Interface variants of a minibinder against a peptide ABC transporter substrate-binding protein

The binder covered a mostly helical surface of a gammaproteobacterial peptide ABC transporter substrate-binding protein, where nonpolar side chains lay among charged and polar ones. All structures and binding effects described here were predicted by computation, and none was measured in the laboratory.

Target sequence: MSSIPEKDWKLFRKLQNDLTAKACELIFVKVDELAKNRAGSEHTSYLELYGLIQDEDVKIAEMFNNPTRNNVLLKLVALKSYGVFTDDQFQMFSQETQDRVDSMLELRC

Starting binder, 93 residues: STPEERAAYRESARKVGDVITDLTNLTGNEVRRRKAAGEDSDELRLLIRILRTLYRVARILRRIATNTPRNRRVLRFLKRTRFRIRRILIRIL

Predicted starting complex, target first:
């Protein structure tokens, strides 16, 4: 069984809305930058915006779609990789869960 | 190699093994769930192939216990295989 401790699952559920909002805000920052720089390159900027939304939606789905007790470890990996966790938020998870996420990401070699 | 180098190799191999175990368990659980639901899909066939690969990786890991140049090359390959599988699983699970 690859599930995480029940308390960590409940913590993910508690943080889920805040993390979703943070991820979306980071995307809107990129949208704002593209929109700001469109003058003289409007068609190219439109195509870049379309690509940005498509690429980011894949990442949103990886982080937030259909979380289950079985797949949540992979959701945590996606969230850590994307960069939406504050250090404080990640540290709230049990050390066991932090170690498993870090091992999957291989953040320390 | 020094005792320190041997210990570092063993720890690296152990960490890869732990990740392979996690990926195997979650993949196996998902395959069982989809079969029980009656799914017959290309995605299920992909998950079954991934599960077979994970079992093969686990067997190889047990055979590369000592720090040798050959075993270090094999471990690097298994690390790449692990990353590739993780990326696929994150997308579909």
């Amino acid at each position: 069984m690859s599930s995480i401790p029940e308390k960590d699952w409940k913590l993910f559920r508690k943080l889920q809305n805040d993390l979703t909002a943070k991820a979306c805000e980071l995307i809107f920052v990129k949208v704002d930058e593209l929109a700001k720089n469109r003058a003289g390159s409007e068609h190219t900027s439109y195509l870049e915006l379309y690509g940005l939304i498509q690429d980011e939606d894949v990442k949103i789905a990886e982080m937030f779609n259909n979380p289950t007790r079985n797949n949540v470890l992979l959701k945590l990996v996606a969230l850590k990789s994307y960069g939406v966790f504050t250090d404080d938020q990640f540290q709230m998870f049990s050390q066991e869960t932090q170690d498993r996420v870090d091992s999957m990401l291989e953040l320390r070699c | 190699s020094t005792p320190e180098e041997r210990a570092a190799y063993r720890e690296s191999a152990r960490k890869v093994g732990d990740v392979i175990t996690d990926l195997t368990n979650l993949t196996g659980n998902e395959v069982r769930r989809r079969k029980a639901a009656g799914e017959d899909s290309d995605e299920l066939r992909l998950l079954i192939r991934i599960l077979r690969t994970l079992y093969r990786v686990a067997r190889i890991l047990r055979r590369i216990a000592t720090n040798t140049p050959r075993n270090r090359r094999v471990l690097r390959f298994l690390k790449r295989t692990r990353f590739r599988i993780r990326r696929i699983l994150i997308r579909i699970l």

The first candidate changed binder arginine 86 to leucine and leucine 93 to tyrosine, and its predicted grip on the target tightened. In helix 3, position 86 lost a hydrogen bond to the backbone of target Met104, but still packed against that residue and added Val77, a nonpolar setting that plausibly suited leucine. At the binder's tail, Tyr93 stayed against target Leu74, and the backbone hydrogen bond moved from Asn71 to Lys75. This candidate, with both mutations, became the current lead.

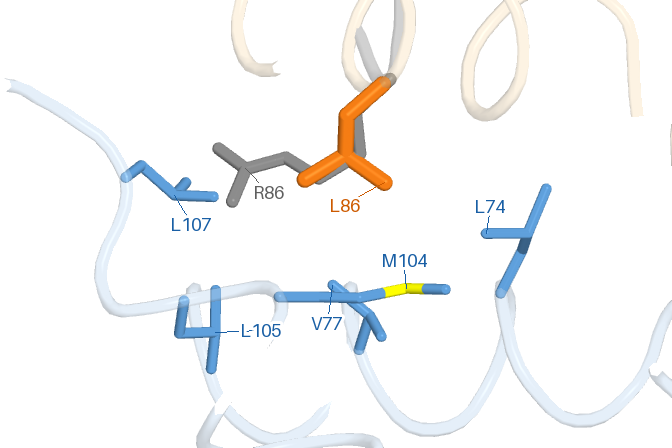
Arginine 86 (gray) to leucine (orange), with target Leu74, Val77 and Met104 (blue). In every panel, a dashed line is a polar contact in that particular model; the text follows the consensus of the predictions, so the two can differ.

Relative to the current lead, phenylalanine 83 to leucine with arginine 87 to glutamate was predicted to strongly disfavor complex formation. In helix 3, Phe83 had touched target Leu107, while Arg87 had formed a salt bridge with target Glu62 and a hydrogen bond with Tyr82. The variant could not be placed reliably. Repulsion between the glutamates was a likely contributor, although neither mutation was isolated.

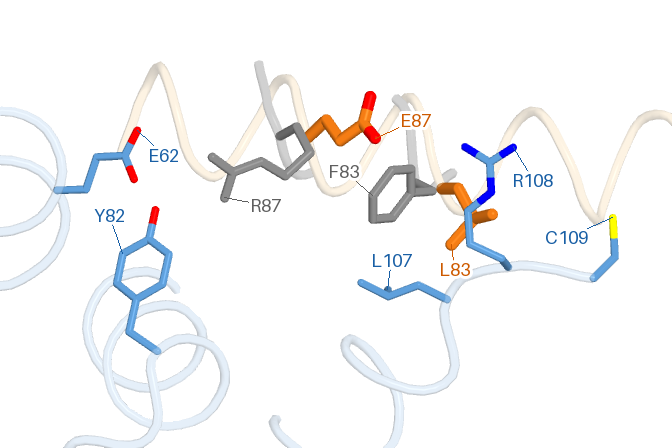
Arginine 87 to glutamate and phenylalanine 83 to leucine, overlaid on the earlier pose near target Glu62, Tyr82 and Leu107.

A candidate combining leucine 26 to threonine with isoleucine 90 to arginine was judged far worse in computed binding. Binder Leu26, in helix 1, and Ile90, in helix 3, had both rested on target Leu74, and also on Ser2 and Glu62, respectively. No dependable complex emerged, perhaps because polar replacements covered that leucine poorly.

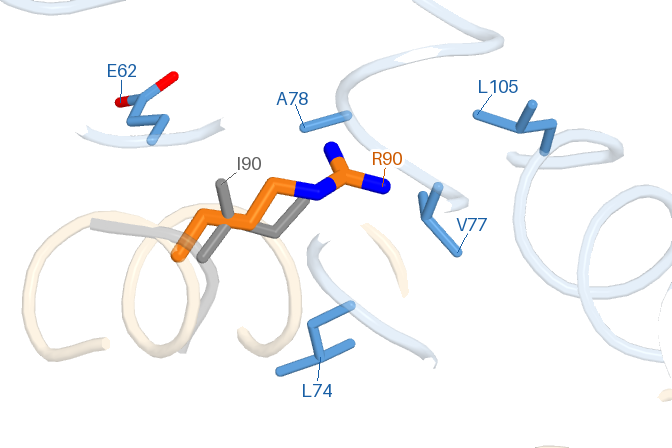
Isoleucine 90 to arginine, overlaid on the earlier pose near target Glu62, Leu74 and Val77.

With leucine 86 to arginine alone, predicted binding was severely impaired. Leucine had lain against target Val77 and Met104, and restoring the charged residue left the binder's position uncertain. This reversion showed that the current lead depended on Leu86, probably because burying a charge there was costly.

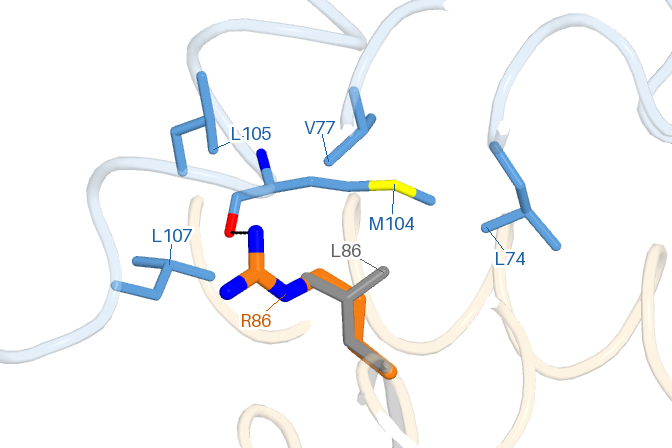
Leucine 86 to arginine, with target Leu74, Val77 and Met104.

Changing aspartate 22 to tryptophan and leucine 86 to phenylalanine greatly loosened the modelled grip. Binder Asp22, in helix 1, had formed a salt bridge with target Arg100 and, like Leu86, touched Met104. The lost charge or crowding by either ring could explain why no clear binding mode remained.

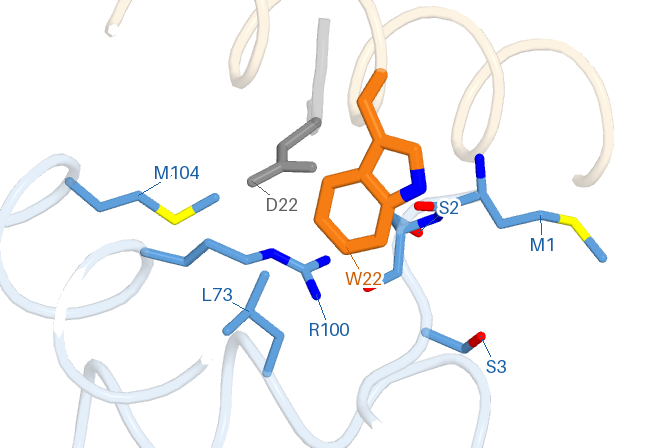
Aspartate 22 to tryptophan, overlaid on the earlier pose near target Leu73, Arg100 and Met104.

Aspartate 22 to glycine seemed, in the prediction, to disfavor association heavily. Glycine had no side chain to pair with target Arg100 or touch Met104, and the complex was poorly defined. Its flexibility may also have destabilized helix 1.

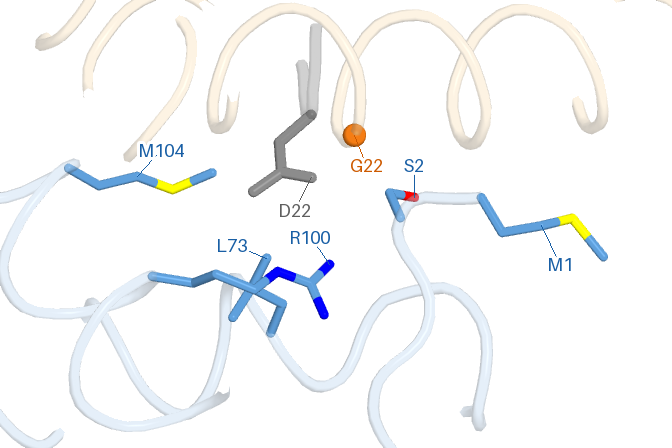
Aspartate 22 to glycine, overlaid on the earlier pose near target Arg100 and Met104.

Lysine 15 to asparagine with leucine 26 to isoleucine was compared with the current lead, and its predicted binding was judged far better. In helix 1, Lys15 had only grazed target Glu106, whereas Asn15 hydrogen-bonded to the backbone of Cys109. Binder Ile26 kept target Leu74, exchanged Ser2 for Ser3, and added Leu73 and a backbone hydrogen bond to Asn70. Binder Asp22 also regained target Leu73, and binder Asn29 its hydrogen bond to Asn70. Isoleucine's shape may have seated the helix better, but the two effects were not separated. Both mutations were carried forward.

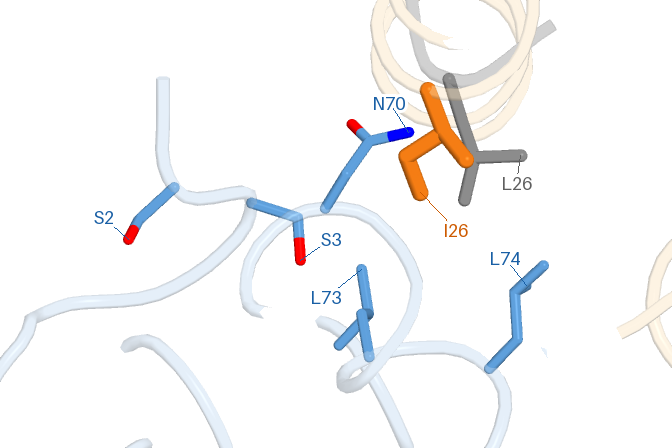
Leucine 26 to isoleucine, with target Ser3, Asn70, Leu73 and Leu74.

For aspartate 22 to tyrosine with arginine 91 to tyrosine, computed binding was greatly impaired. Binder Asp22 had paired with target Arg100, and Arg91, in helix 3, had leaned on target Val58. Replacing both charged residues with bulky rings gave no trustworthy arrangement, and either could have been responsible.

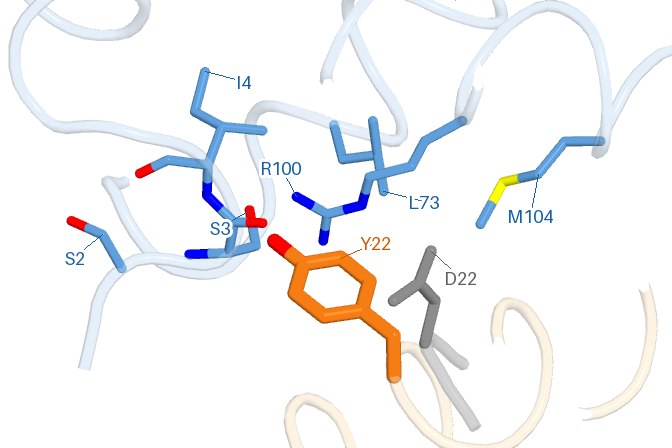
Aspartate 22 to tyrosine, overlaid on the earlier pose near target Leu73, Arg100 and Met104.

The single mutation of aspartate 22 to isoleucine sharply loosened the expected hold. Isoleucine might have suited target Leu73 and Met104, yet the binder found no settled position. Nonpolar contact apparently could not replace the salt bridge to target Arg100.

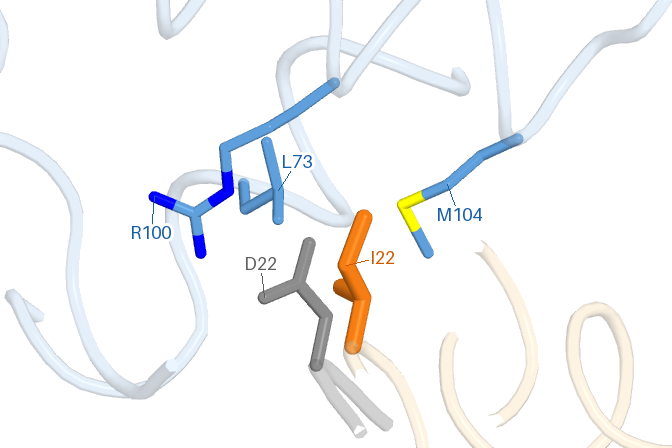
Aspartate 22 to isoleucine, with target Leu73, Arg100 and Met104.

Phenylalanine 83 to threonine appeared to leave predicted complex formation about the same. Binder Phe83 had no consistent partner in the current lead, while Thr83 hydrogen-bonded to target Glu106. Contacts were gained elsewhere with target Ser103, Asn70 and Val77, but binder Arg87 lost its links to Glu62 and Tyr82. Gains and losses may have cancelled, and the mutation was not retained.

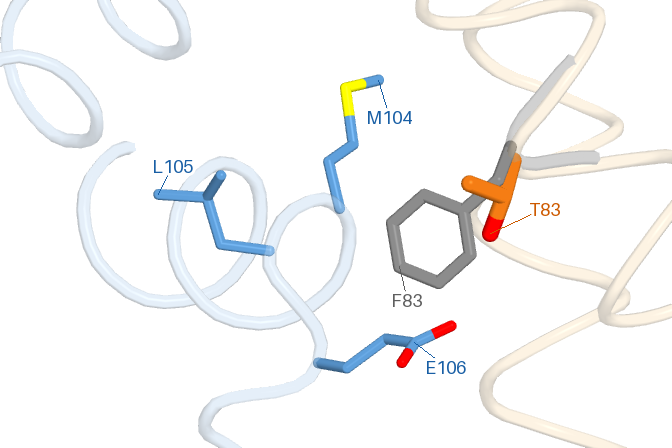
Phenylalanine 83 to threonine, with target Met104, Leu105 and Glu106.

The candidate bearing glutamate 11 to isoleucine and aspartate 22 to arginine was judged much worse in modelled binding. Binder Glu11, in helix 1, had only brushed target Cys109, whereas arginine at 22 would have faced the like charge of target Arg100. That repulsion was a plausible cause, though no reliable structure was available to support it.

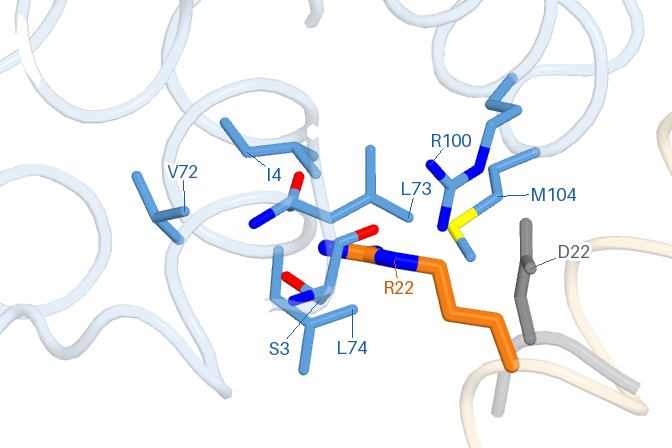
Aspartate 22 to arginine, overlaid on the earlier pose near target Leu73, Arg100 and Met104.

Predicted binding of the leucine 86 to lysine, arginine 91 to leucine variant was badly impaired. Its placement was unresolved. Lysine would have brought a charge against target Met104, as arginine had, while leucine shortened and neutralized the side chain beside target Val58. Both may have contributed.

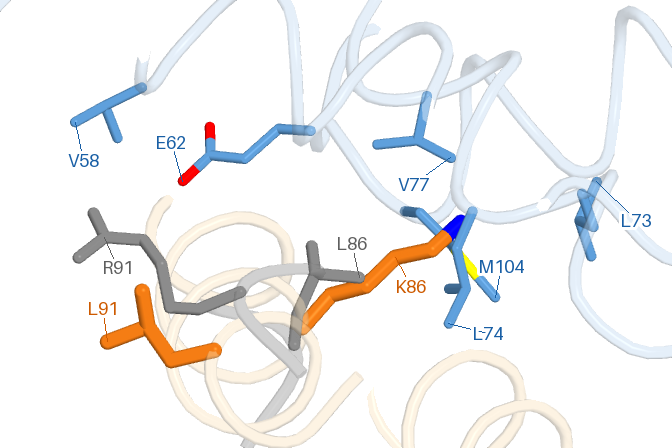
Arginine 91 to leucine and leucine 86 to lysine, overlaid on the earlier pose near target Val58, Glu62, Val77 and Met104.

Altering leucine 23 to tyrosine and isoleucine 90 to methionine made the computed grip much looser. Binder Leu23, in helix 1, had sat against target Met104, and Ile90 against target Glu62. No convincing complex formed, possibly because the larger ring or the longer, more flexible chain fitted poorly.

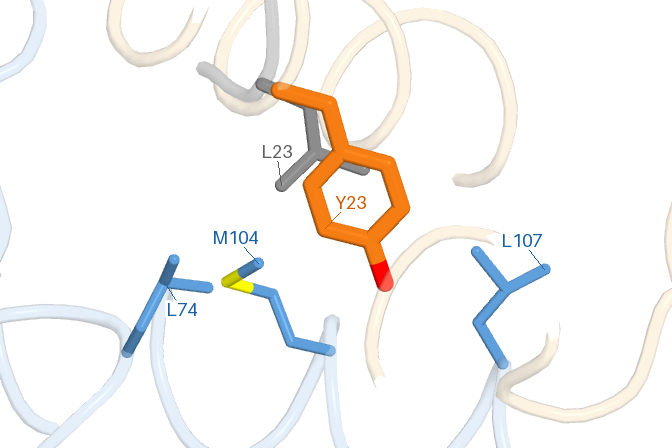
Leucine 23 to tyrosine, with target Leu74, Met104 and Leu107.

Isoleucine 26 to glutamine with leucine 86 to methionine was predicted to strongly disfavor the complex. The original branched side chains had covered target Leu73, Leu74 and Met104. A polar amide at 26 or a different shape at 86 could have disturbed this packing, but the variant's geometry was too uncertain to tell.

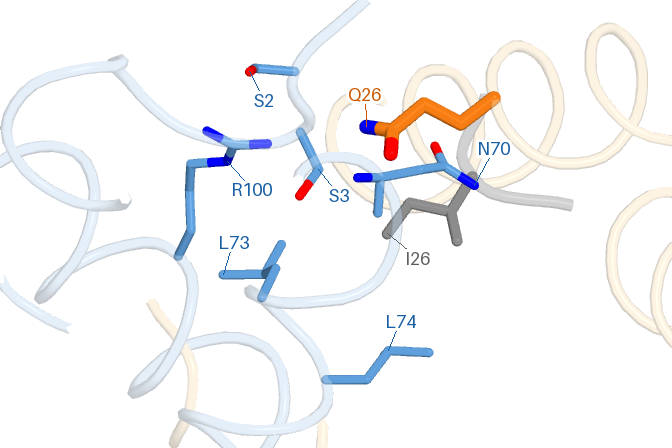
Isoleucine 26 to glutamine, overlaid on the earlier pose near target Asn70, Leu73 and Leu74.

Set against the current lead, aspartate 22 to glycine with arginine 87 to leucine was judged far worse in predicted binding. The mutations removed the salt-bridge partners of target Arg100 and Glu62, and no firm docking position remained. Glycine 22 had already been damaging alone, so little could be inferred about leucine 87.

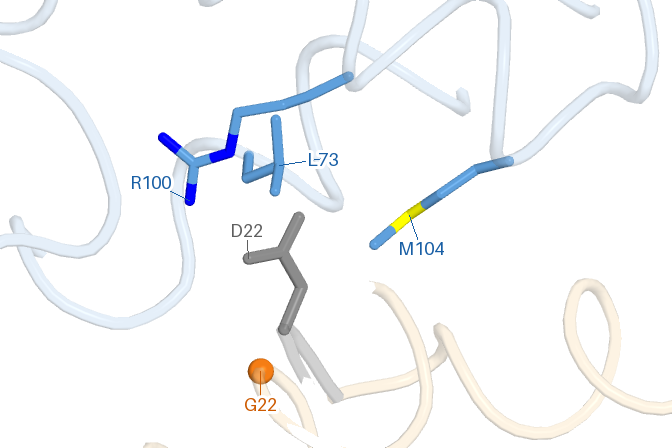
Aspartate 22 to glycine, overlaid on the earlier pose near target Leu73, Arg100 and Met104.

With arginine 91 to methionine, expected binding was severely impaired. Binder Arg91 had packed against target Val58, a contact that did not explain why methionine left the complex ill defined. Losing a positive charge near target Glu62 was one possibility.

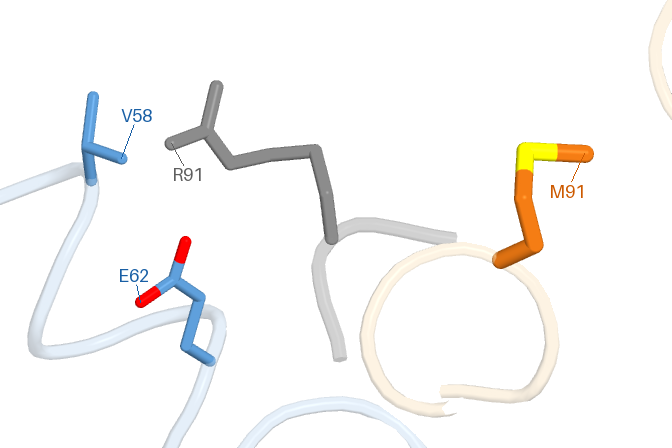
Arginine 91 to methionine, overlaid on the earlier pose near target Val58 and Glu62.

Mutating isoleucine 90 to lysine greatly loosened the predicted hold. Although isoleucine had touched target Glu62, lysine formed no salt bridge there. The binder adopted a different pose in which Lys90 had no lasting contact, suggesting that the original site, near target Leu74 and Val77, accommodated a charge poorly.

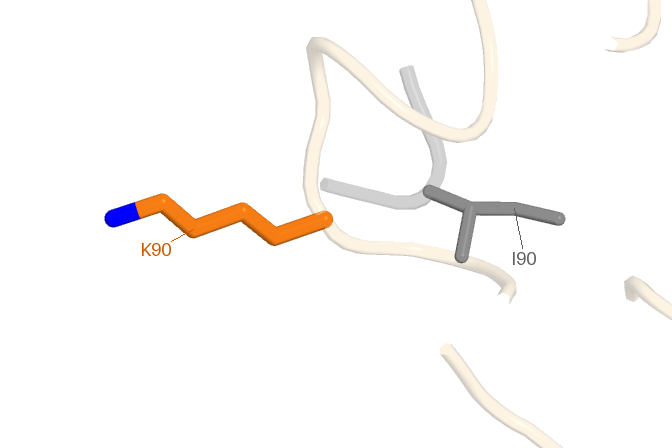
Isoleucine 90 to lysine, with the earlier binder overlaid on the variant's pose.

Leucine 23 to lysine with tyrosine 93 to phenylalanine seemed to weigh heavily against complex formation in the model. Lysine put a charge where leucine had met target Met104, while phenylalanine removed a hydroxyl from the residue lying on target Asn71 and Leu74. The charge was the likelier cause, but it was not isolated, and the binding mode was unclear.

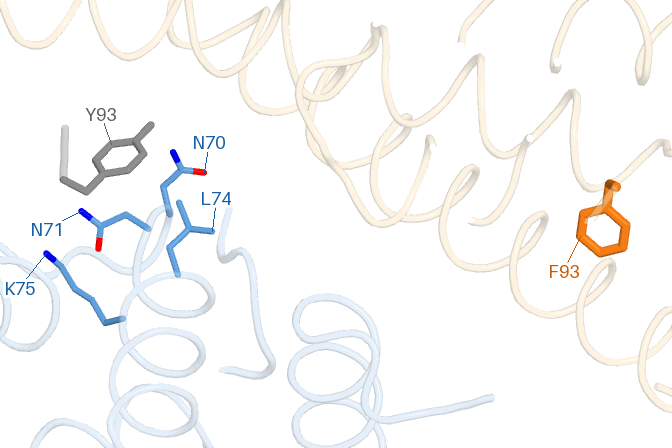
Tyrosine 93 to phenylalanine, overlaid on the earlier pose near target Asn71, Leu74 and Lys75.

Tyrosine 93 to leucine was compared with the current lead, and its computed binding was judged far better. Leucine, the starting residue, stayed on target Leu74 and made backbone hydrogen bonds to both Asn71 and Lys75, where tyrosine had bonded only to Lys75. Binder Asn29 gained packing against target Asn70, and binder Ile90 against Leu74. The smaller side chain probably let the tail settle closer, and the mutation was kept.

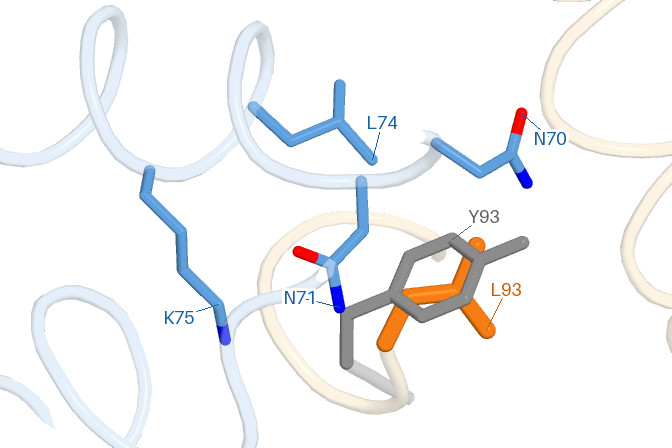
Tyrosine 93 to leucine, with target Asn70, Asn71, Leu74 and Lys75.

This candidate was the best overall, with a confidently modelled interface and predicted binding far better than the start. Its net mutations were lysine 15 to asparagine, leucine 26 to isoleucine and arginine 86 to leucine.

Final binder sequence: STPEERAAYRESARNVGDVITDLTNITGNEVRRRKAAGEDSDELRLLIRILRTLYRVARILRRIATNTPRNRRVLRFLKRTRFRILRILIRIL

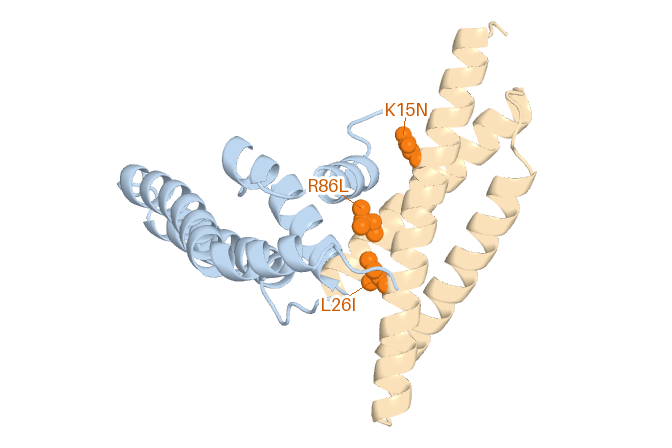
The final complex, with the target pale blue, the binder pale orange and side chains that differ from the start as orange spheres.

The predictions favored an aliphatic core over target Leu73, Leu74, Val77 and Met104, supplied by binder Val19, Leu23, Ile26, Leu86, Ile90 and Leu93. Single mutations supported leucine over arginine at 86, isoleucine over lysine at 90, and leucine over tyrosine at 93. Asn15 and Ile26 were supported only as a pair, and Asn15 was not among the final contacts.

Around that core, the predictions favored complementary charges: binder Asp22 against target Arg100, and binder Arg87 and Arg91 against target Glu62, with which both formed salt bridges in the final model. Binder Asn29 and Arg82 engaged target Asn70 and Glu106, respectively, but like Val19 were never varied, while position 83 tolerated threonine. The changes to avoid were replacing Asp22 or Arg91 and putting charge into the core, and, on the weaker evidence of paired mutations, removing Arg87 or placing polar or aromatic side chains at 23, 26 or 86.